# Designing a minibinder against an Immunity protein 35 domain

How can a small helical protein grip a surface that mixes aromatic rings, acidic side chains and exposed backbone? Rings offer nonpolar area to bury, but polar groups that give up their water need new partners, and every side chain has to fit the space available. The target posing this problem is an Immunity protein 35 domain-containing protein from Eubacteriales, and the binder is a 92-residue minibinder.

Target sequence: MEMLDFNTACEMAKKNLVKQEYKNGIDGIYDLGDKWLFFGRMFDIGVPDYGNTPITIDKDTGEIADYPLSDVDNFDRYYVAEEIRIPKEFEIVD

Starting binder: SLSRAERDFHSLEDVLEELVEIAREILKYVSDEDVREFIEDAAEVIEEGPPGSEEVIEIAYELMRVLSEVTGDSELRSRIRRLLKYFLKFVQ

Modelled complex:
Amino acid sequence: MEMLDFNTACEMAKKNLVKQEYKNGIDGIYDLGDKWLFFGRMFDIGVPDYGNTPITIDKDTGEIADYPLSDVDNFDRYYVAEEIRIPKEFEIVD
Amino acid sequence: SLSRAERDFHSLEDVLEELVEIAREILKYVSDEDVREFIEDAAEVIEEGPPGSEEVIEIAYELMRVLSEVTGDSELRSRIRRLLKYFLKFVQ
């Protein structure tokens, strides 16, 4: 099985995030080793209670999953993960 | 608030002060009563307790996790990551 191409993962992540609530697309990328971690951008003034849950994409299978940071193991992996620069074609344009 | 996202911290006390400031900023947008109560209580413990005490250290770590979960702002997320890196350096 071939590993998933990073730019393809970014396309998949953007589609998923936009469909959820993160209409501006990708706002952060981290390398968890076996998965890429993607944060979306949502801007609702005065509304946030919960719900800025990033997603992961498995580098081998392409499986997309929510990655709640309230889980201590998830938080610990996220916190030490290397941040990856968002490719120019996926950067949010103001 | 130019350059605030890139502040250097020179002590555990400085990290904890910034953490409380971030907590109070986030409280403006949190509506869940249980989450609000935790953030308020944690901030109070951090402000009143000895900075190096086990209780303050444990509560500060838990507060950073809760704040990371509830913030929808990438700048605040980045500030919290930076705080935790300094925090871990000072408590070891």
């Amino acid at each position: 099985m071939e590993m998933l191409d990073f730019n393809t993962a970014c396309e998949m992540a953007k589609k998923n995030l936009v469909k959820q609530e993160y209409k501006n697309g990708i706002d952060g990328i981290y390398d968890l080793g076996d998965k890429w971690l993607f944060f979306g951008r949502m801007f609702d003034i005065g509304v946030p209670d919960y719900g800025n849950t990033p997603i992961t994409i498995d580098k081998d299978t392409g499986e997309i999953a929510d990655y709640p940071l309230s889980d201590v193991d998830n938080f610990d992996r996220y916190y030490v993960a290397e941040e990856i620069r968002i490719p120019k074609e996926f950067e949010i344009v103001d | 608030s130019l350059s605030r996202a890139e502040r250097d911290f020179h002590s555990l006390e400085d990290v904890l002060e910034e953490l409380v400031e971030i907590a109070r900023e986030i409280l403006k947008y949190v509506s869940d009563e249980d989450v609000r109560e935790f953030i308020e209580d944690a901030a109070e413990v951090i402000e009143e307790g000895p900075p190096g005490s086990e209780e303050v250290i444990e509560i500060a770590y838990e507060l950073m996790r809760v704040l990371s979960e509830v913030t929808g702002d990438s700048e605040l997320r980045s500030r919290i990551r930076r705080l935790l890196k300094y925090f871990l350096k000072f408590v070891q």

All structures and changes in binding described here are computed, and none has been confirmed by measurement.

In the starting model, binder helices 4 and 5 lie against target Ser70, Phe75, Tyr78, Tyr79 and their neighbours, while binder Tyr29 touches target Pro48. Each candidate is built from the current lead, the best design so far, and compared with it. Target residues are always labelled as such; all others belong to the binder.

## Helix 4 and its surroundings

Is the candidate with Tyr61 to Trp and Glu69 to Gln worth pursuing for binding?

Result: Yes, it is predicted to bind better and becomes the current lead. In helix 4, Tyr61 touches target Phe75 and hydrogen bonds to target Asp76; the larger Trp gives up that bond but spans target Phe75 and Tyr79. Gln69 trades a hydrogen bond to target Ser70 for packing against target Leu69 and Ser70. Elsewhere, Arg77 loses its salt bridge to target Asp27, and Arg65 a hydrogen bond. Wider aromatic contact may outweigh these losses, but neither substitution is tested alone.

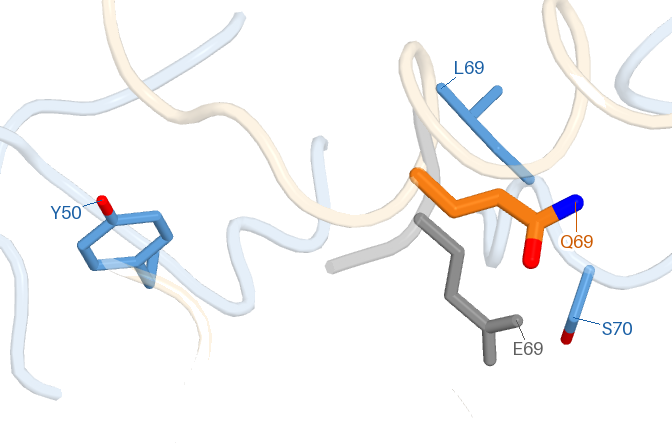
Glu69 to Gln near target Tyr50, Leu69 and Ser70, with the old side chain gray, the new one orange and target residues blue. Here and below, any dashes link polar atoms that lie close in one sampled model; the description keeps to bonds found in a majority of the models.

Should I prioritize Lys28 to Arg with Thr71 to Arg?

Result: No, predicted binding falls sharply, and the binder has no reliable placement. Lys28 in helix 2 makes no lasting target contact, and Thr71, in the loop after helix 4, only grazes target Asp49 and Asn52. A long Arg may crowd that loop, though these faint contacts cannot explain the result.

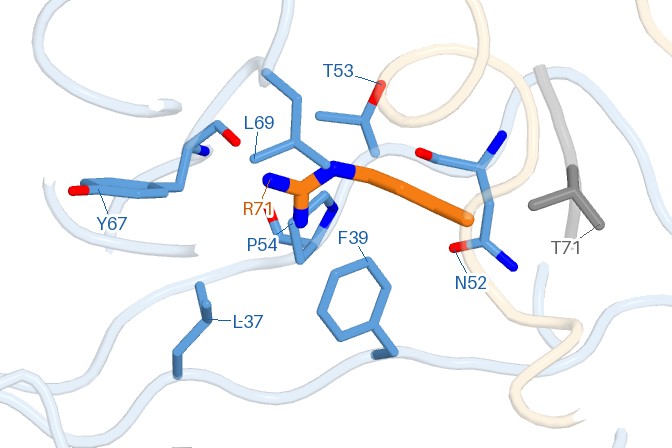
Thr71 to Arg, laid onto the earlier design's pose, near target Phe39, Asn52, Thr53 and Leu69.

## Helix 5 and the aromatic patch

Does Arg77 to Leu damage the interface?

Result: Yes, predicted binding suffers badly, and no dependable pose remains. Arg77 in helix 5 lies against target Tyr30, Phe39 and Tyr78. Leu is hydrophobic enough for such rings, so what is missing is probably arginine's reach, its flat guanidinium group or its positive charge near target Asp27.

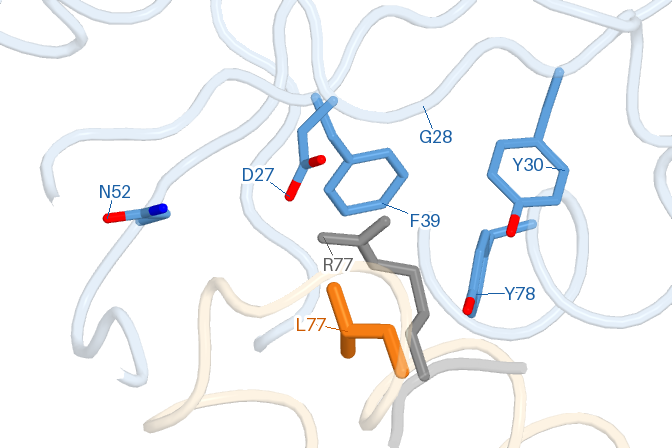
Arg77 to Leu among target Asp27, Tyr30, Phe39 and Tyr78.

Is Arg65 to His with Asp73 to Ser worth pursuing?

Result: Not for binding, which is predicted to stay about the same. His65 in helix 4 keeps arginine's contact with target Phe75, adds target Ser70 and hydrogen bonds to the backbone of target Leu69. Loop position 73 stays peripheral. Arg77 regains its salt bridge but leaves target Tyr78. The rearrangements apparently balance, and the current lead stays.

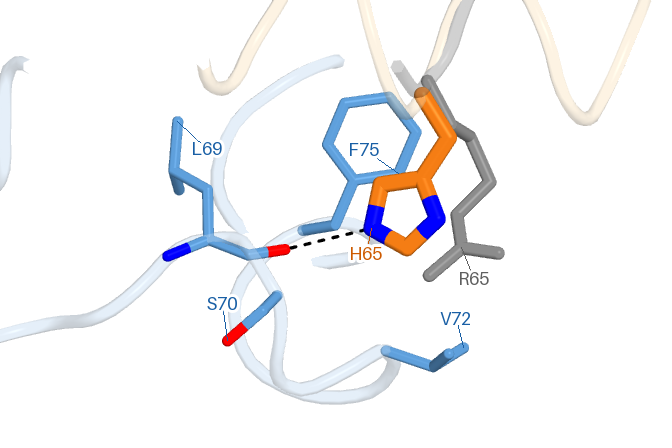
Arg65 to His beside target Leu69, Ser70, Val72 and Phe75.

Should Leu84 to Ala be a priority?

Result: Yes, predicted binding rises greatly, and this becomes the current lead. Leu84 in helix 5 touches only target Tyr79, whereas the smaller Ala touches both target Phe75 and Tyr79. Leu88 slips off target Tyr79, but Arg65 gains target Ser70 and Val72, and Ser68 gains target Leu69. Removing bulk probably lets both helices settle closer to the target.

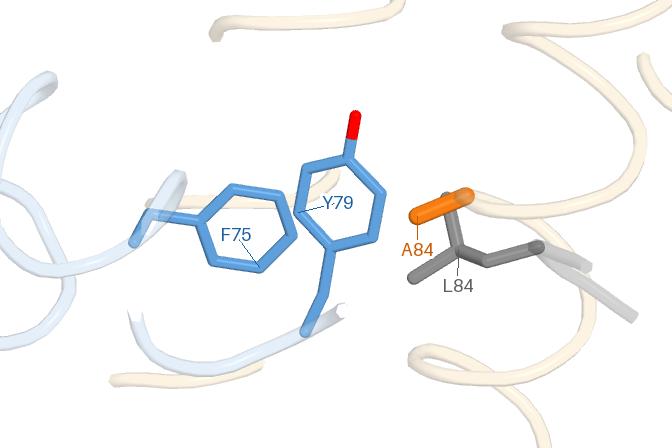
Leu84 to Ala facing target Phe75 and Tyr79.

Does Arg81 to Thr with Leu88 to Phe harm the interface?

Result: No, predicted binding holds about level, so the current lead stays. Arg81 in helix 5 lies against target Tyr30, Tyr78 and Tyr79 and hydrogen bonds to the backbone of target Tyr78, Tyr79 and Ala81. Thr keeps only the packing on target Tyr78 and Tyr79, and Phe88, like Leu, hardly reaches target Tyr79. The contacts do not explain why so much can be lost so cheaply.

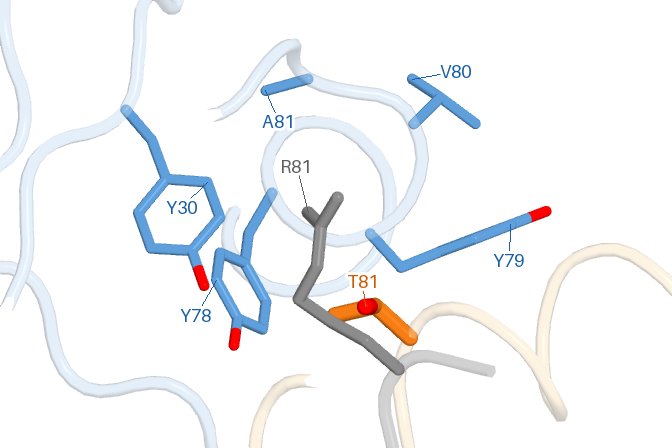
Arg81 to Thr near target Tyr30, Tyr78, Tyr79 and Ala81.

## Around the turn between helices 4 and 5

Is Asp73 to Asn worth pursuing?

Result: No, it is predicted to bind worse. Asp73 brushes target Arg41 and Asp49, while Asn makes no lasting contact. Charge alone is a doubtful explanation, since neutral Ser was tolerated here alongside His65. The cause may lie in the loop's own shape.

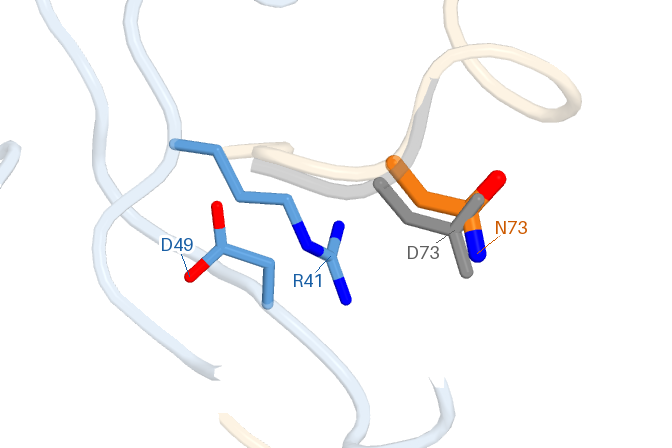
Asp73 to Asn near target Arg41 and Asp49.

Should I prioritize Gln69 to His with Lys85 to Pro?

Result: No, binding is predicted to fall. In the current lead, Gln69 hydrogen bonds to target Thr53 and the backbone of target Leu69; His merely rests against target Pro68 and Ser70. Pro85 keeps lysine's contact with target Tyr79, but proline lacks the backbone NH that a helix needs. Either substitution could be responsible.

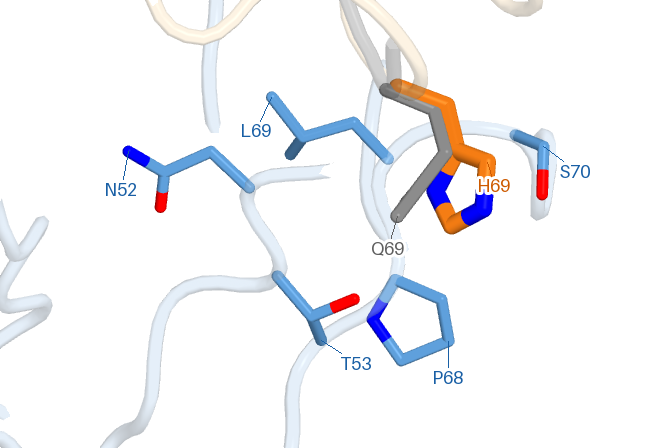
Gln69 to His beside target Thr53, Pro68, Leu69 and Ser70.

Does Ser68 to Leu with Gln69 to His damage the interface?

Result: Yes, the predicted loss is large. Ser68 in helix 4 sits against target Leu69 and Phe75, and Leu extends to target Tyr78 as well. His69 again lacks glutamine's hydrogen bonds and now only skims the target. The bulkier Leu may prop the helix away, though its effect is not isolated.

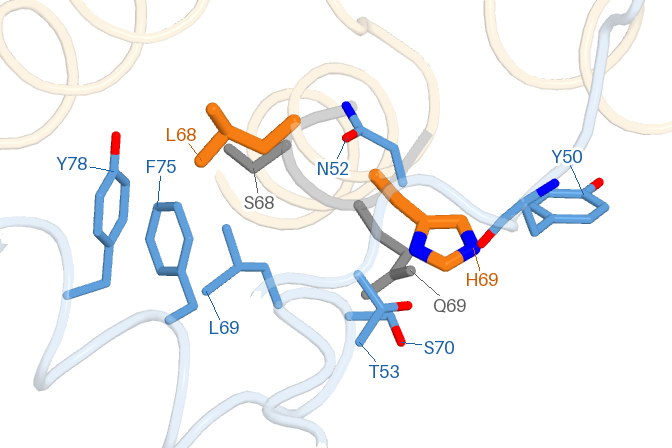
Ser68 to Leu and Gln69 to His near target Thr53, Leu69, Ser70, Phe75 and Tyr78.

Is Gly72 to Ala with Arg81 to Lys worth making?

Result: No, it is predicted to bind far worse. The backbone of loop residue Gly72 hydrogen bonds to target Arg41 and Asp49; Ala keeps only the latter bond and presses against that residue. Lys81 preserves arginine's contacts except the bond to the backbone of target Tyr78. Since Thr81 lost more and was tolerated alongside Phe88, suspicion falls on the loop, which may need glycine's flexibility.

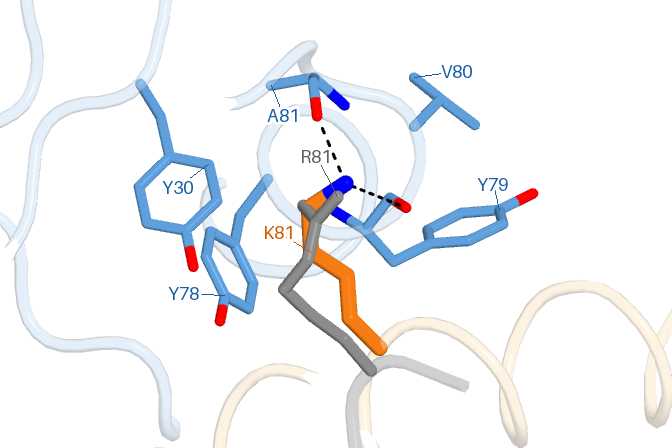
Arg81 to Lys against target Tyr30, Tyr78, Tyr79 and Ala81.

Does Arg65 to Glu with Leu88 to Gln deserve priority?

Result: No, predicted binding drops. Glu65 keeps arginine's contacts with target Val72 and Phe75, but loses target Ser70 and brings a negative charge close to target Asp76. Gln88 makes firmer contact with target Tyr79 than Leu does. Repulsion at position 65 is a plausible cause, though unproven in this pair.

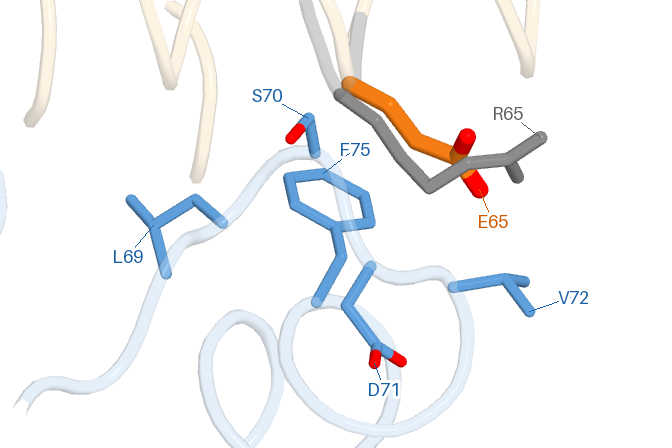
Arg65 to Glu near target Ser70, Asp71, Val72 and Phe75.

Does Ser74 to Lys with Leu88 to Lys harm the interface?

Result: No, binding is predicted to improve, and this candidate becomes the current lead. Ser74, at the start of helix 5, hardly reaches target Asp27, whereas the longer Lys rests against it. Lys88 remains at the fringe of target Tyr79. Added positive charge may suit this acidic target, although neither lysine forms a salt bridge and their contributions cannot be separated.

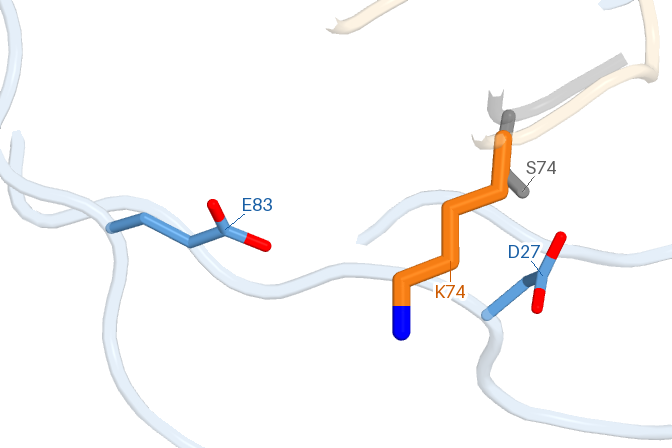
Ser74 to Lys near target Asp27 and Glu83.

## The binding faces of both helices

Is Arg65 to Tyr worth pursuing?

Result: No, weaker binding is predicted. Tyr touches the same target Ser70, Val72 and Phe75 as Arg, but neighbouring Met64 loses its contact with target Phe75. The large, rigid ring may disturb local packing in a way that the smaller His, tolerated in an earlier pair, does not.

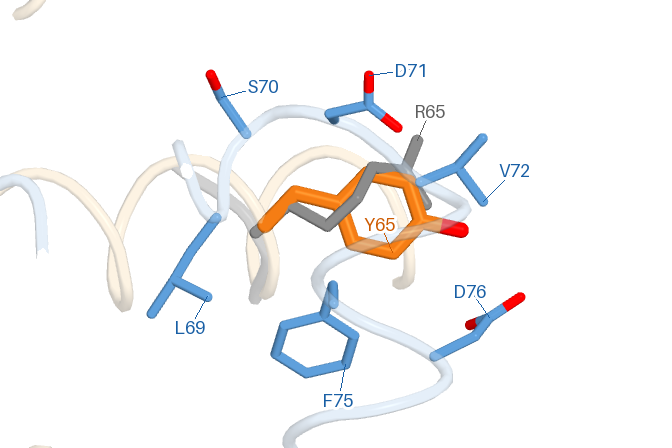
Arg65 to Tyr beside target Ser70, Val72, Phe75 and Asp76.

Should I prioritize Gln69 to Glu with Ala84 to Met?

Result: No, predicted binding falls steeply. Glu69 exchanges hydrogen bonds with target Thr53 and Leu69 for bonds with target Ser70. Met84 touches target Phe75 and Tyr79 just as Ala does, but Met64 loses target Phe75 and Ser68 loses target Leu69. This resembles the Leu84 to Ala change in reverse, suggesting that bulk pushes helix 4 away.

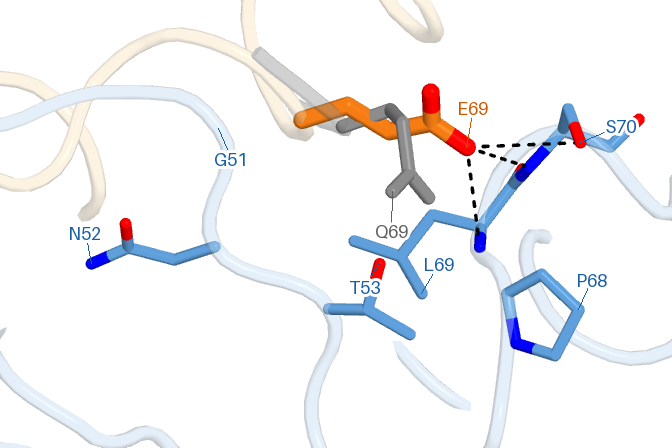
Gln69 to Glu near target Asn52, Thr53, Leu69 and Ser70.

Does Arg65 to Tyr with Arg81 to Ser damage the interface?

Result: Yes, binding is predicted to suffer greatly. Tyr65 keeps arginine's contacts, while Met64 again leaves target Phe75. Ser81 retains target Tyr78 and Tyr79 but loses target Tyr30 and the backbone hydrogen bonds, and a new salt bridge from Lys74 to target Glu83 does not compensate. The drop exceeds that of Tyr65 alone, so Ser81 probably adds to it, perhaps because it offers less packing surface than even Thr.

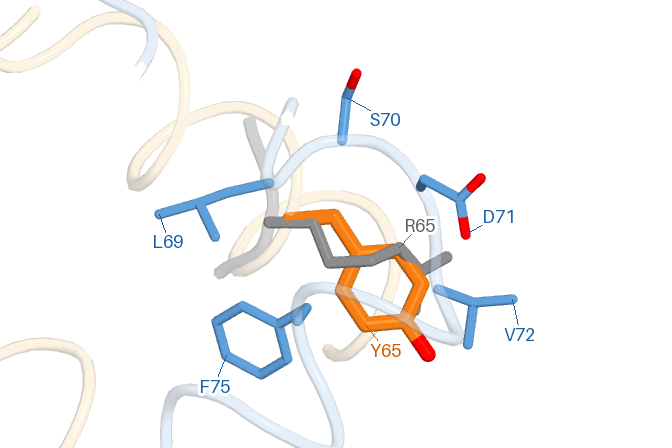
Arg65 to Tyr near target Leu69, Ser70, Val72 and Phe75.

Is Arg77 to Tyr with Lys85 to Tyr worth pursuing?

Result: No, predicted binding is far worse, with no convincing pose. In the current lead, Arg77 forms a salt bridge with target Asp27, hydrogen bonds to its backbone and lies against target Phe39; Lys85 rests on target Tyr79. Tyrosine cannot supply that salt bridge. The result echoes Leu77, although Tyr85 may contribute.

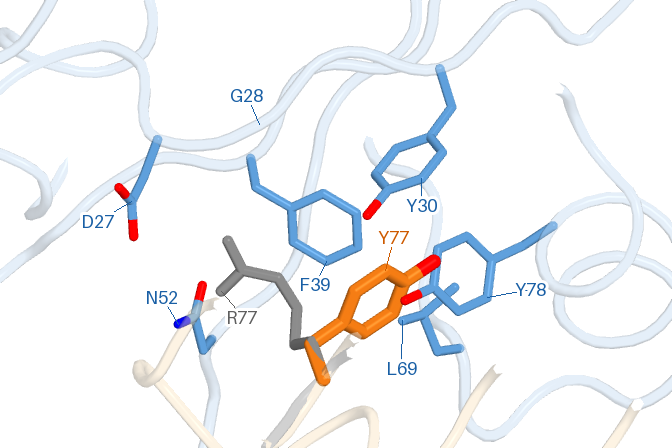
Arg77 to Tyr, laid onto the earlier design's pose, near target Asp27, Tyr30, Phe39 and Tyr78.

Should Arg65 to Lys with Arg77 to Gln be a priority?

Result: No, predicted binding drops sharply, and again the pose is unresolved. Lys65 preserves the charge beside target Ser70, Val72 and Phe75, whereas Gln77 is shorter than Arg and cannot pair charges with target Asp27. Position 77 is the likelier cause, given its other replacements.

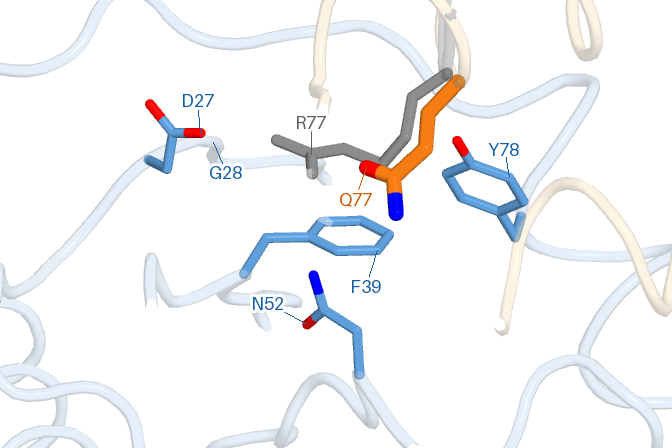
Arg77 to Gln, laid onto the earlier design's pose, near target Asp27, Phe39 and Tyr78.

Does Arg81 to Glu harm the interface?

Result: Yes, predicted binding suffers severely. Glu hydrogen bonds to target Tyr30 and touches target Tyr79, but loses target Tyr78 and all of arginine's backbone bonds. Arg77 also loses its bond to the backbone of target Asp27. Since neutral Thr was tolerated in a pair, the likely problem is a negative charge facing backbone carbonyls, near target Glu83.

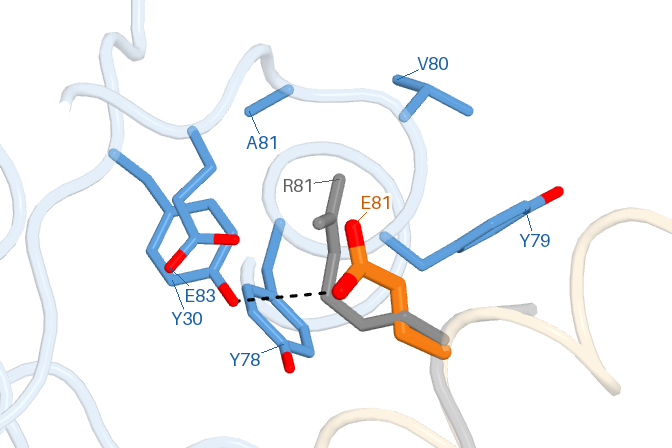
Arg81 to Glu among target Tyr30, Tyr78, Tyr79, Ala81 and Glu83.

Is Gln69 to Glu worth pursuing on its own?

Result: Not for binding, which is predicted to be about unchanged, so the current lead stays. Glu keeps the hydrogen bonds to target Asn52, Thr53 and Leu69 and adds contacts with target Pro68 and Ser70. Its similar shape apparently serves as well as Gln. This points to Met84 as the main liability in the earlier pair.

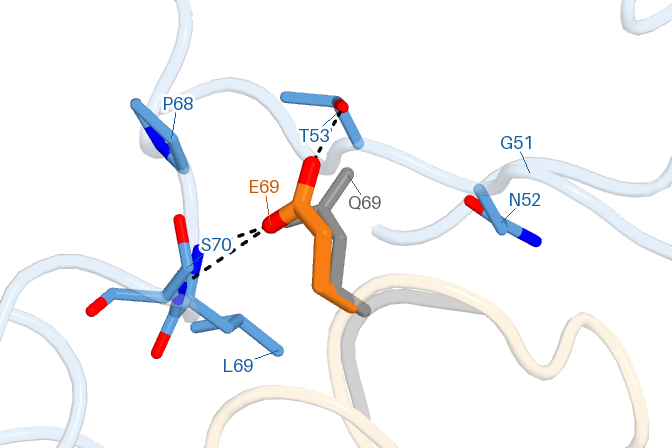
Gln69 to Glu beside target Asn52, Thr53, Pro68, Leu69 and Ser70.

## What the target asks of a binder

The best design overall carries Tyr61 to Trp, Glu69 to Gln, Ser74 to Lys, Leu84 to Ala and Leu88 to Lys. It is predicted to bind far better than the start, with a confidently modelled interface.

Final binder: SLSRAERDFHSLEDVLEELVEIAREILKYVSDEDVREFIEDAAEVIEEGPPGSEEVIEIAWELMRVLSQVTGDKELRSRIRRLAKYFKKFVQ

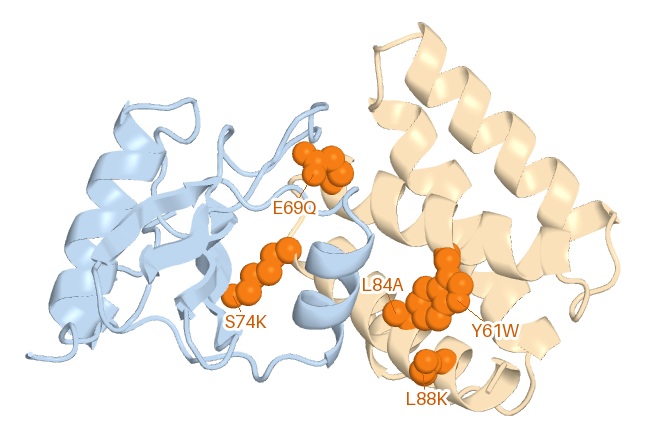
The final complex, with the target pale blue, the binder pale orange and side chains that differ from the start as orange spheres.

The predictions favor close packing around target Phe75 and Tyr79. The clearest gain comes from a small Ala at binder position 84, with Trp61, Met64, Arg65, Ser68 and Lys85 completing the cover over these rings. They favor Arg77 against target Asp27 and Phe39, since every candidate lacking it loses its pose, and Arg81 along the backbone of target Tyr78 to Ala81, although Thr passes in one pair. Position 69 suits Gln or Glu, which can hydrogen bond to the target's loops. Lys74 and Lys88 help as a pair.

The predictions argue against bulk at 84, Glu at 81, Tyr at 65 and Asn at 73. With less certainty, because the evidence comes from paired substitutions, they also discourage Glu at 65, Leu at 68, His at 69, Ser at 81, Pro at 85, and changes to Thr71 or Gly72.